Engineer: The target is a DUF218 domain-containing protein from Eubacteriales.

Target sequence: MKRSVERLSFLTAGFLTANILFFSVMFRRPKVRWEQDQYDCAIVCGCRVLEDGTPSDTLKKRVEKAVELWKDRKVQYLIMSGAAVCNDQVEAEAMKRYAVKLGVPAEYILKEKQAVSTYHNLKYSGEIMKNCNFRDCVVVTSGWHLRKADHYARQNVEHYVMAAAGRPDKEKVRKSIWLHVRTNLHMYLNMWRGYY

Starting binder: SFLQPHQAIFIAQMNAIIDTIKLIIKEAKEELEKAENSKKKDGENKKRIKDLKKFIKDHKKLLAAAQAFFAFMLGAFAESAARQ

Here is the predicted structure of the unmutated complex.
């Protein structure tokens, strides 16, 4: 019995170590250090749009961060990325409407309307970058989503930096912590399901 | 229906853990039987019997949890394959 208990401890430690290593190889720390004063564009990862076509509070904050970057001359163009996922509302369309409302002229806003996942957000927006001869970008998403989005940005964009959107005004710190935990649990499960 | 290398490692590790918990429970049940069949009726032997029963109960819970977790993860592997 004593040898069997020691064997269990060894196997459990090995299992935990392997999981930590696989997770760390799969999902690295987000690239958040700015190496340039200006980037060609911002890729904005979409999320839920309400049935009336208005962005969710989370999506509003993502667009607002991108608009801030554009107004501060940190990026020249905005790429709004997202299809209709939760309902008939196309995320990229709602994001563009909101950015125009905030004062960005429509000619500086490109739409990527096919992405149904974070993987597609970065893959398809990376293709738009190539077609437009954009060399580099800022990838804008929620703070709890940065690590996941960074994983796909590094695969699809040669030169990028991550930028976190602000937390919605009424969102408590506890909800933000829960979103981080839930996102990492989902990433862990997807590690075993096989990503795109 | 092709397994990725890291999925195969996961399966091997979980099988080894589950088999080891089963062995621990088996060995503890053998020790409990010896303690219950002992002619010693002192307080030390009664405490050992109580401790072994708790140990077995705790490891049965651990086994059930490990088996449930493993089954859940195998379902996730199958779901990924079905999406192709």
């Amino acid at each position: 019995m004593k040898r069997s208990v020691e064997r269990l401890s060894f196997l459990t430690a090995g299992f935990l170590t392997a999981n930590i290593l696989f997770f760390s190889v799969m999902f690295r720390r987000p690239k958040v250090r700015w190496e340039q004063d200006q980037y060609d564009c911002a890729i904005v990862c979409g999320c839920r749009v309400l049935e009336d076509g208005t962005p969710s509070d989370t999506l509003k904050k993502r667009v607002e961060k991108a608009v801030e970057l554009w107004k501060d001359r940190k990026v020249q163009y905005l790429i709004m990325s997202g299809a209709a996922v939760c309902n008939d509302q196309v995320e990229a369309e709602a994001m563009k409407r909101y950015a125009v409302k905030l004062g960005v002229p429509a000619e500086y806003i490109l739409k990527e309307k096919q992405a149904v996942s974070t993987y597609h957000n970065l893959k398809y927006s990376g293709e738009i970058m190539k077609n437009c001869n954009f060399r580099d970008c800022v990838v804008v998403t929620s703070g709890w989503h940065l690590r996941k989005a960074d994983h796909y940005a590094r695969q699809n964009v040669e030169h990028y930096v991550m930028a976190a959107a602000g937390r919605p005004d009424k969102e408590k710190v506890r909800k933000s912590i829960w979103l981080h935990v839930r996102t990492n649990l989902h990433m862990y499960l997807n590690m075993w399901r096989g990503y795109y | 229906s092709f397994l990725q290398p890291h999925q195969a490692i996961f399966i091997a590790q979980m099988n080894a853990i589950i088999d080891t918990i089963k062995l621990i429970i088996k060995e503890a049940k053998e020790e409990l039987e010896k303690a219950e069949n002992s002619k010693k009726k002192d307080g030390e032997n009664k405490k050992r019997i109580k401790d072994l029963k708790k140990f077995i109960k705790d490891h049965k819970k651990l086994l059930a949890a490990a088996q449930a977790f493993f089954a859940f993860m195998l379902g996730a592997f199958a779901e990924s394959a079905a999406r192709q």

Analyst: Every structure and binding effect here is a computed prediction, not a measurement.

Engineer: I'm deciding whether to order Met73Phe/Ala76Phe. Does it bind better or worse than the starting binder?

Analyst: Better; predicted binding improves. Both edits sit in the binder's second helix. Met73 lies against the target's Leu189 and Trp192, whereas Phe73 meets Tyr188 and Trp192. Ala76 only grazes target Arg193, while Phe76 covers it and Trp192. Broad rings plausibly suit this aromatic patch, though the round cannot divide the credit. This becomes the reference.

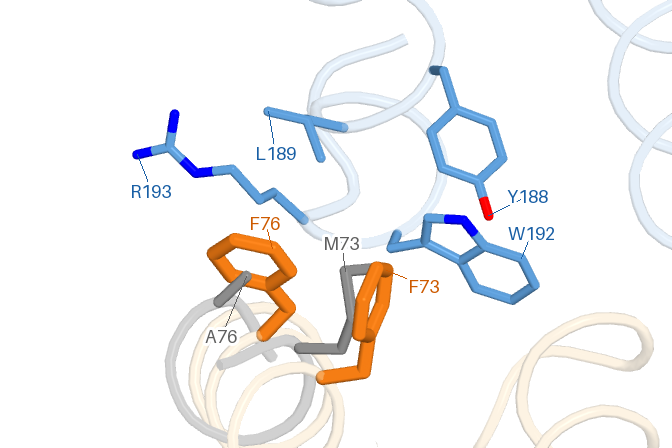
Met73Phe/Ala76Phe beside target Tyr188, Leu189, Trp192 and Arg193, with old side chains gray, new ones orange and target residues blue. Dashes in these pictures mark polar contacts in a single prediction; the text counts only contacts that most of the models share.

Engineer: How does Phe70Leu affect affinity?

Analyst: Predicted affinity increases. Neither side chain at this second-helix position keeps contact with the target, so any effect is presumably indirect. Elsewhere, binder Phe2 settles against target Met26 and Tyr196, and binder Leu3 against Phe22, while the binder's His6 and Gln7 lose hydrogen bonds to the target backbone. The edit joins the reference.

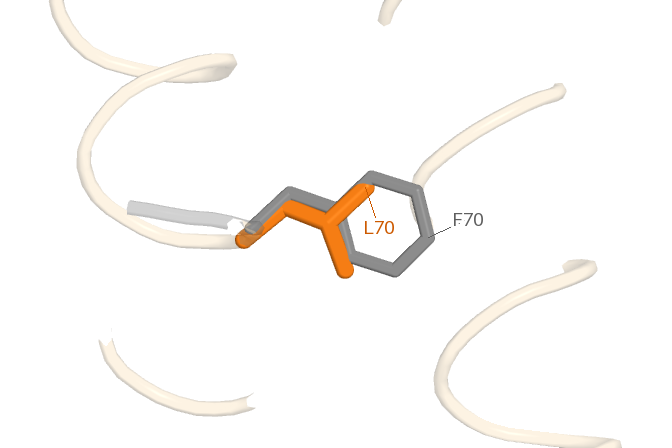
Phe70Leu, with no target residue near enough to draw.

Engineer: Does Ala16Ser/Ile17Leu/Leu23Met/Glu79Arg sacrifice binding strength?

Analyst: Yes, a great deal in the prediction. In the first helix, Ser16 nearly loses alanine's contact with target Leu11, Leu17 keeps Leu11 and Phe15 and adds Thr12, and position 23 still just brushes Ser4. Arg79 gives up glutamate's salt bridge to target Arg193. Charge reversal is a plausible cost, but is not isolated. The reference stays.

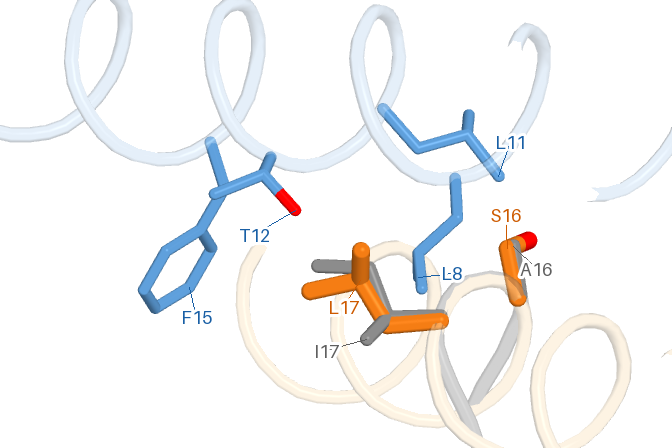
Ile17Leu and Ala16Ser near target Leu8, Leu11, Thr12 and Phe15.

Engineer: Which direction does binding move with Phe2Met/Phe73Ile/Glu79Gln/Arg83Leu?

Analyst: Downward, as modelled. Met2, in the binder's opening loop, lets go of target Met26 and Tyr196. Ile73 retains Trp192 but loses Tyr188 and Leu189. Gln79 trades the Arg193 salt bridge for a hydrogen bond, and Leu83 cannot make arginine's hydrogen bonds to Tyr195 and the Arg193 backbone. Any of these could contribute, and none is kept.

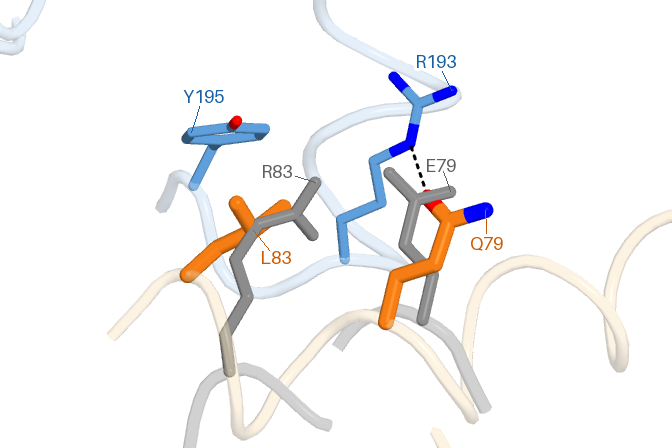
Arg83Leu and Glu79Gln near target Arg193 and Tyr195, with the old binder laid onto the new pose.

Engineer: Hypothetically, would Phe2Lys/Phe76Leu make the binder worse or better?

Analyst: Worse, by prediction. Lys2 finds no lasting partner where phenylalanine rests on target Met26 and Tyr196. Leu76 keeps the target's Trp192 and Arg193 but no longer reaches Leu189, which Phe76 touches in the reference. Both edits remove rings, and reduced nonpolar coverage may explain the drop.

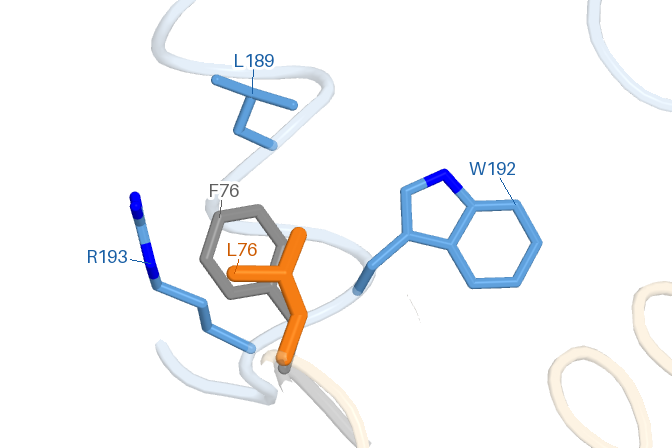
Phe76Leu beside target Leu189, Trp192 and Arg193.

Engineer: Should I prioritize Phe10Tyr/Ala16Leu/Ile21Glu/Glu79Asp?

Analyst: No; predicted binding falls sharply, and the pose shifts. Tyr10 keeps the target's Phe15, Asn19 and Trp192 and adds Met191, while Leu16 stays on Leu11. Glu21 puts a charge against nonpolar target Leu8, and the shorter Asp79 loses the Arg193 salt bridge. Those two look costly, though neither is tested alone.

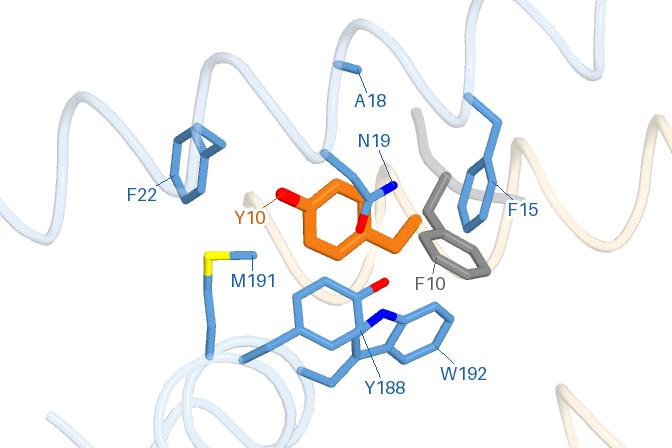
Phe10Tyr among target Phe15, Asn19, Met191 and Trp192.

Engineer: Would Thr20Ser bind better or worse than the reference?

Analyst: Neither; the prediction is about the same. Ser20 remains against target Leu8 but loses threonine's packing and hydrogen bond with Arg7, suggesting that this link adds little. The reference keeps threonine.

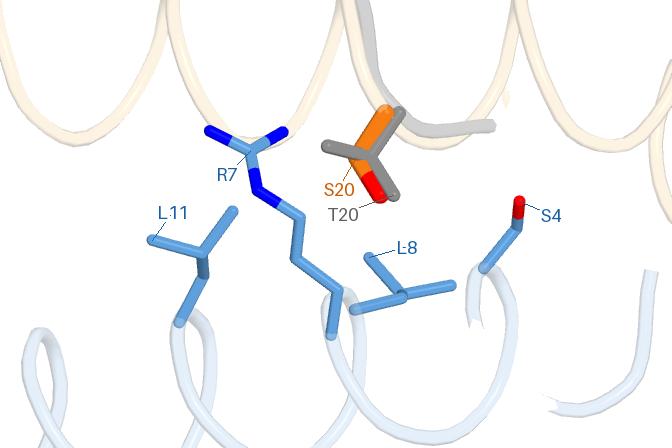
Thr20Ser near target Ser4, Arg7, Leu8 and Leu11.

Engineer: What does Phe73Met do to affinity?

Analyst: Computed affinity decreases greatly. Methionine still meets target Leu189 and Trp192 but loses Tyr188, and binder Phe2 and Leu3 lose contacts too. This reversal isolates position 73 and supports keeping phenylalanine. Its ring probably spans the patch better than methionine or isoleucine, both of which miss Tyr188.

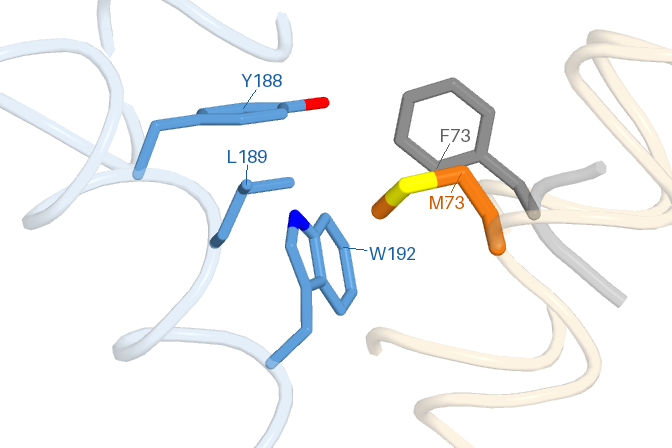
Phe73Met beside target Tyr188, Leu189 and Trp192.

Engineer: Is binding strength sacrificed with Phe2Met/Phe76Tyr?

Analyst: Yes, predicted strength drops. Tyr76 preserves phenylalanine's contacts with target Leu189, Trp192 and Arg193, whereas Met2 again releases Met26 and Tyr196. That points toward position 2, although the added hydroxyl at 76 cannot be cleared of blame.

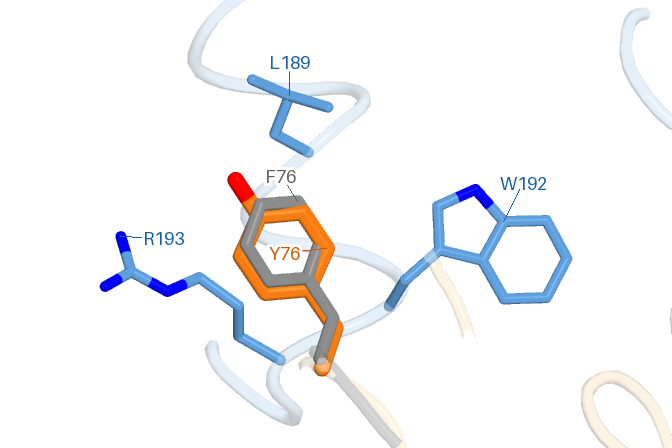
Phe76Tyr beside target Leu189, Trp192 and Arg193.

Engineer: Which way does Leu23Met move binding?

Analyst: Downward in the prediction, so leucine stays. Either side chain only skims target Ser4, so local contacts don't explain it. The distant binder residues Phe2 and Leu3 lose target contacts, hinting that this end is easily unsettled.

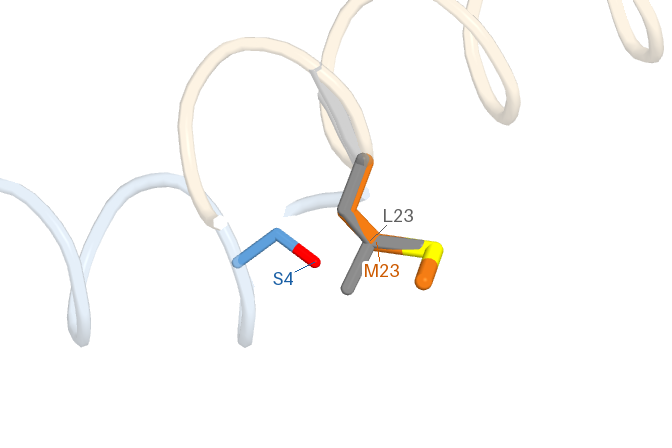
Leu23Met near target Ser4.

Engineer: Would Phe77Leu make the binder worse or better?

Analyst: Much worse, as computed. Phe77, in the second helix, rests on target Trp192, which leucine hardly reaches. The larger ring probably supplies packing that leucine cannot. Binder Phe2 and Leu3 also lose contacts.

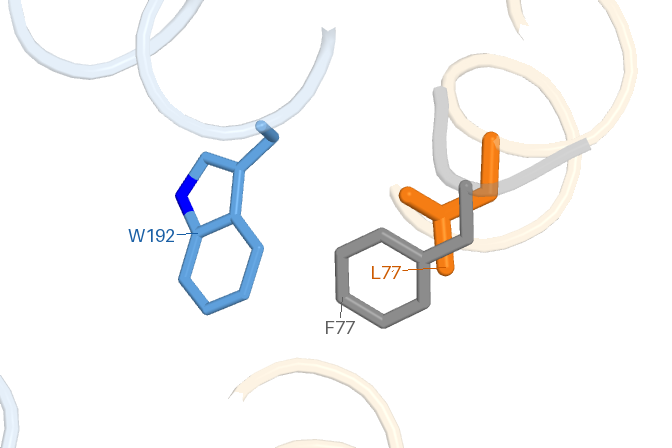
Phe77Leu beside target Trp192.

Engineer: Does Ile21Gln/Phe77Leu deserve priority?

Analyst: No; predicted binding falls steeply. Gln21 still touches target Leu8, as isoleucine does, while Leu77 again all but loses Trp192. Since Phe77Leu alone is so costly, this round says little about glutamine at 21.

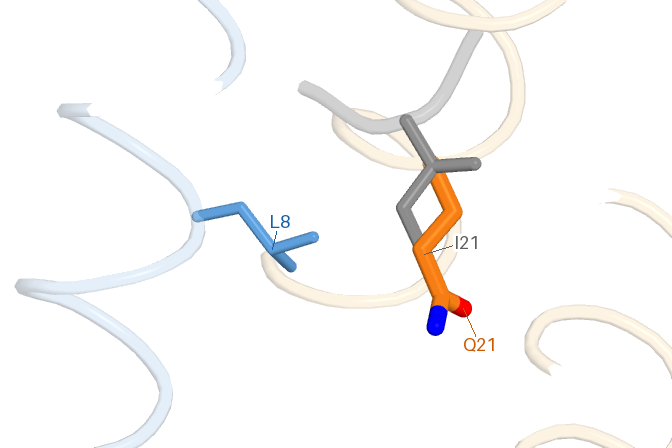
Ile21Gln beside target Leu8.

Engineer: If I order Phe2Tyr, should I expect better or worse binding?

Analyst: Worse; modelled binding drops. Tyrosine keeps the ring yet holds neither target Met26 nor Tyr196, and neighboring binder Leu3 loses Phe22 and Tyr196. With methionine and lysine also detaching, this spot seems to prefer a wholly nonpolar ring. Phe2 stays.

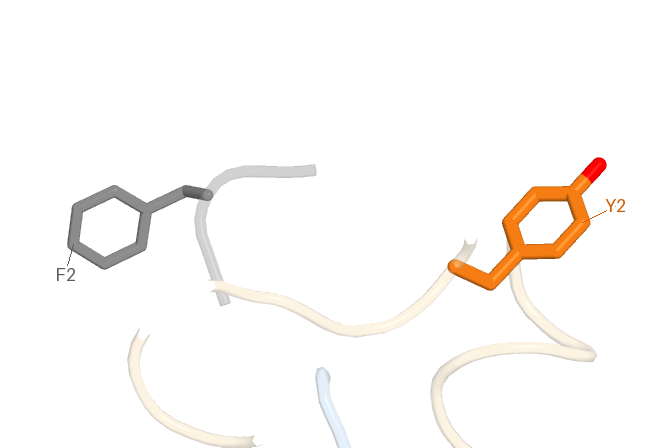
Phe2Tyr, with the old binder laid onto the new pose and no target residue near enough to draw.

Engineer: Evaluate the effect of Gln7Ser/Phe10Leu/Met14Val/Phe76Glu on affinity.

Analyst: Predicted affinity decreases greatly, with a shifted pose. Ser7 mostly withdraws from target Trp192, Leu10 keeps Phe15 and Trp192 but loses Asn19, and Val14 stays on Phe15. Glu76 gains a salt bridge to Arg193 but abandons Trp192. The new charge pair apparently cannot offset the combined losses, so the reference stands.

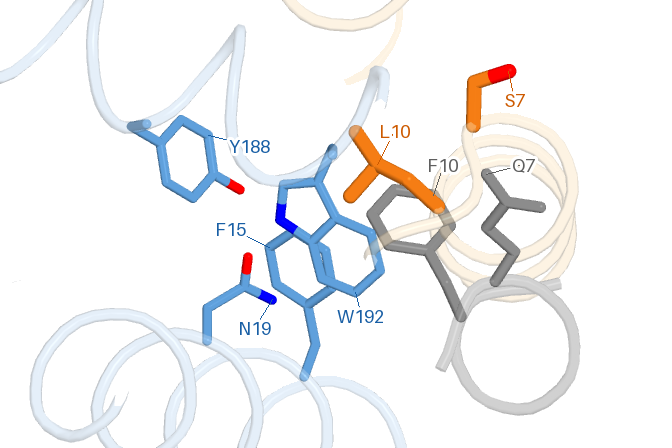
Phe10Leu and Gln7Ser near target Phe15, Asn19, Tyr188 and Trp192.

Engineer: Does Ile9Lys/Ala12Lys/Thr20Ser/Phe69Leu sacrifice binding strength?

Analyst: No, predicted strength improves. First-helix positions 9 and 12 have no stable target contact before or after. Ser20 again drops target Arg7, and Leu69 gives up phenylalanine's contact with Phe15. The contacts don't explain the gain. Lysines may suit exposed positions, but no edit earns individual credit. All four enter the reference.

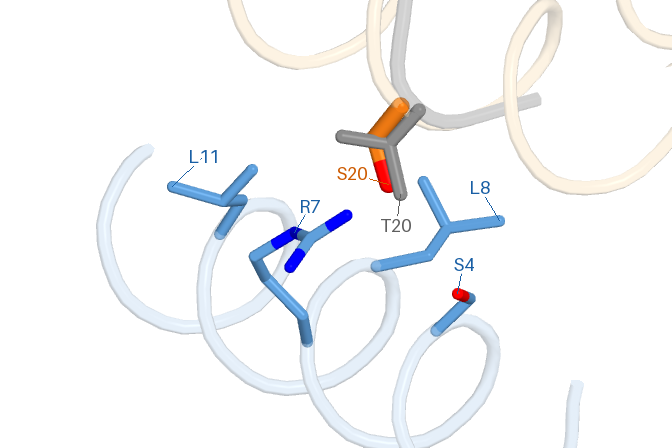
Thr20Ser near target Ser4, Arg7, Leu8 and Leu11.

Engineer: Which design is best overall?

Analyst: That one, carrying Ile9Lys/Ala12Lys/Thr20Ser/Phe69Leu/Phe70Leu/Met73Phe/Ala76Phe. It is predicted to bind far better than the start, with a confidently modelled interface.

Final binder: SFLQPHQAKFIKQMNAIIDSIKLIIKEAKEELEKAENSKKKDGENKKRIKDLKKFIKDHKKLLAAAQALLAFFLGFFAESAARQ

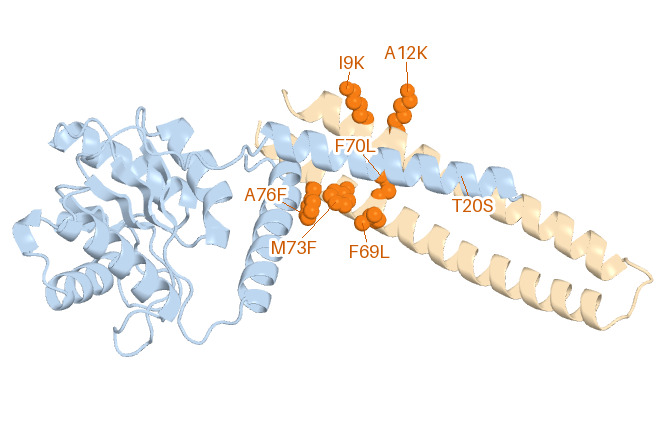
The final complex, with the target pale blue, the binder pale orange and side chains that differ from the start as orange spheres.

Engineer: What does this target want from a binder?

Analyst: The predictions favor aromatic packing around target Trp192, from binder Phe10, Phe73, Phe76 and Phe77, with the clearest evidence at 73 and 77. They also favor binder Phe2 against target Met26 and Tyr196, with Leu3 alongside.

Along the first helix, the favored design keeps nonpolar Met14, Ala16, Ile17, Ile21 and Ile24 against the target's Leu8, Leu11 and Phe15 stripe. It also keeps binder Glu79 paired with target Arg193, and binder Arg83 bonded to Tyr195, though none of these is tested singly. Binder position 20 accepts serine or threonine.

The predictions argue against replacing phenylalanine at 2, 73 or 77, and against methionine at 23. More tentatively, since the evidence comes from combined edits, avoid acidic side chains at 21 and 76, and anything that breaks the salt bridge from 79.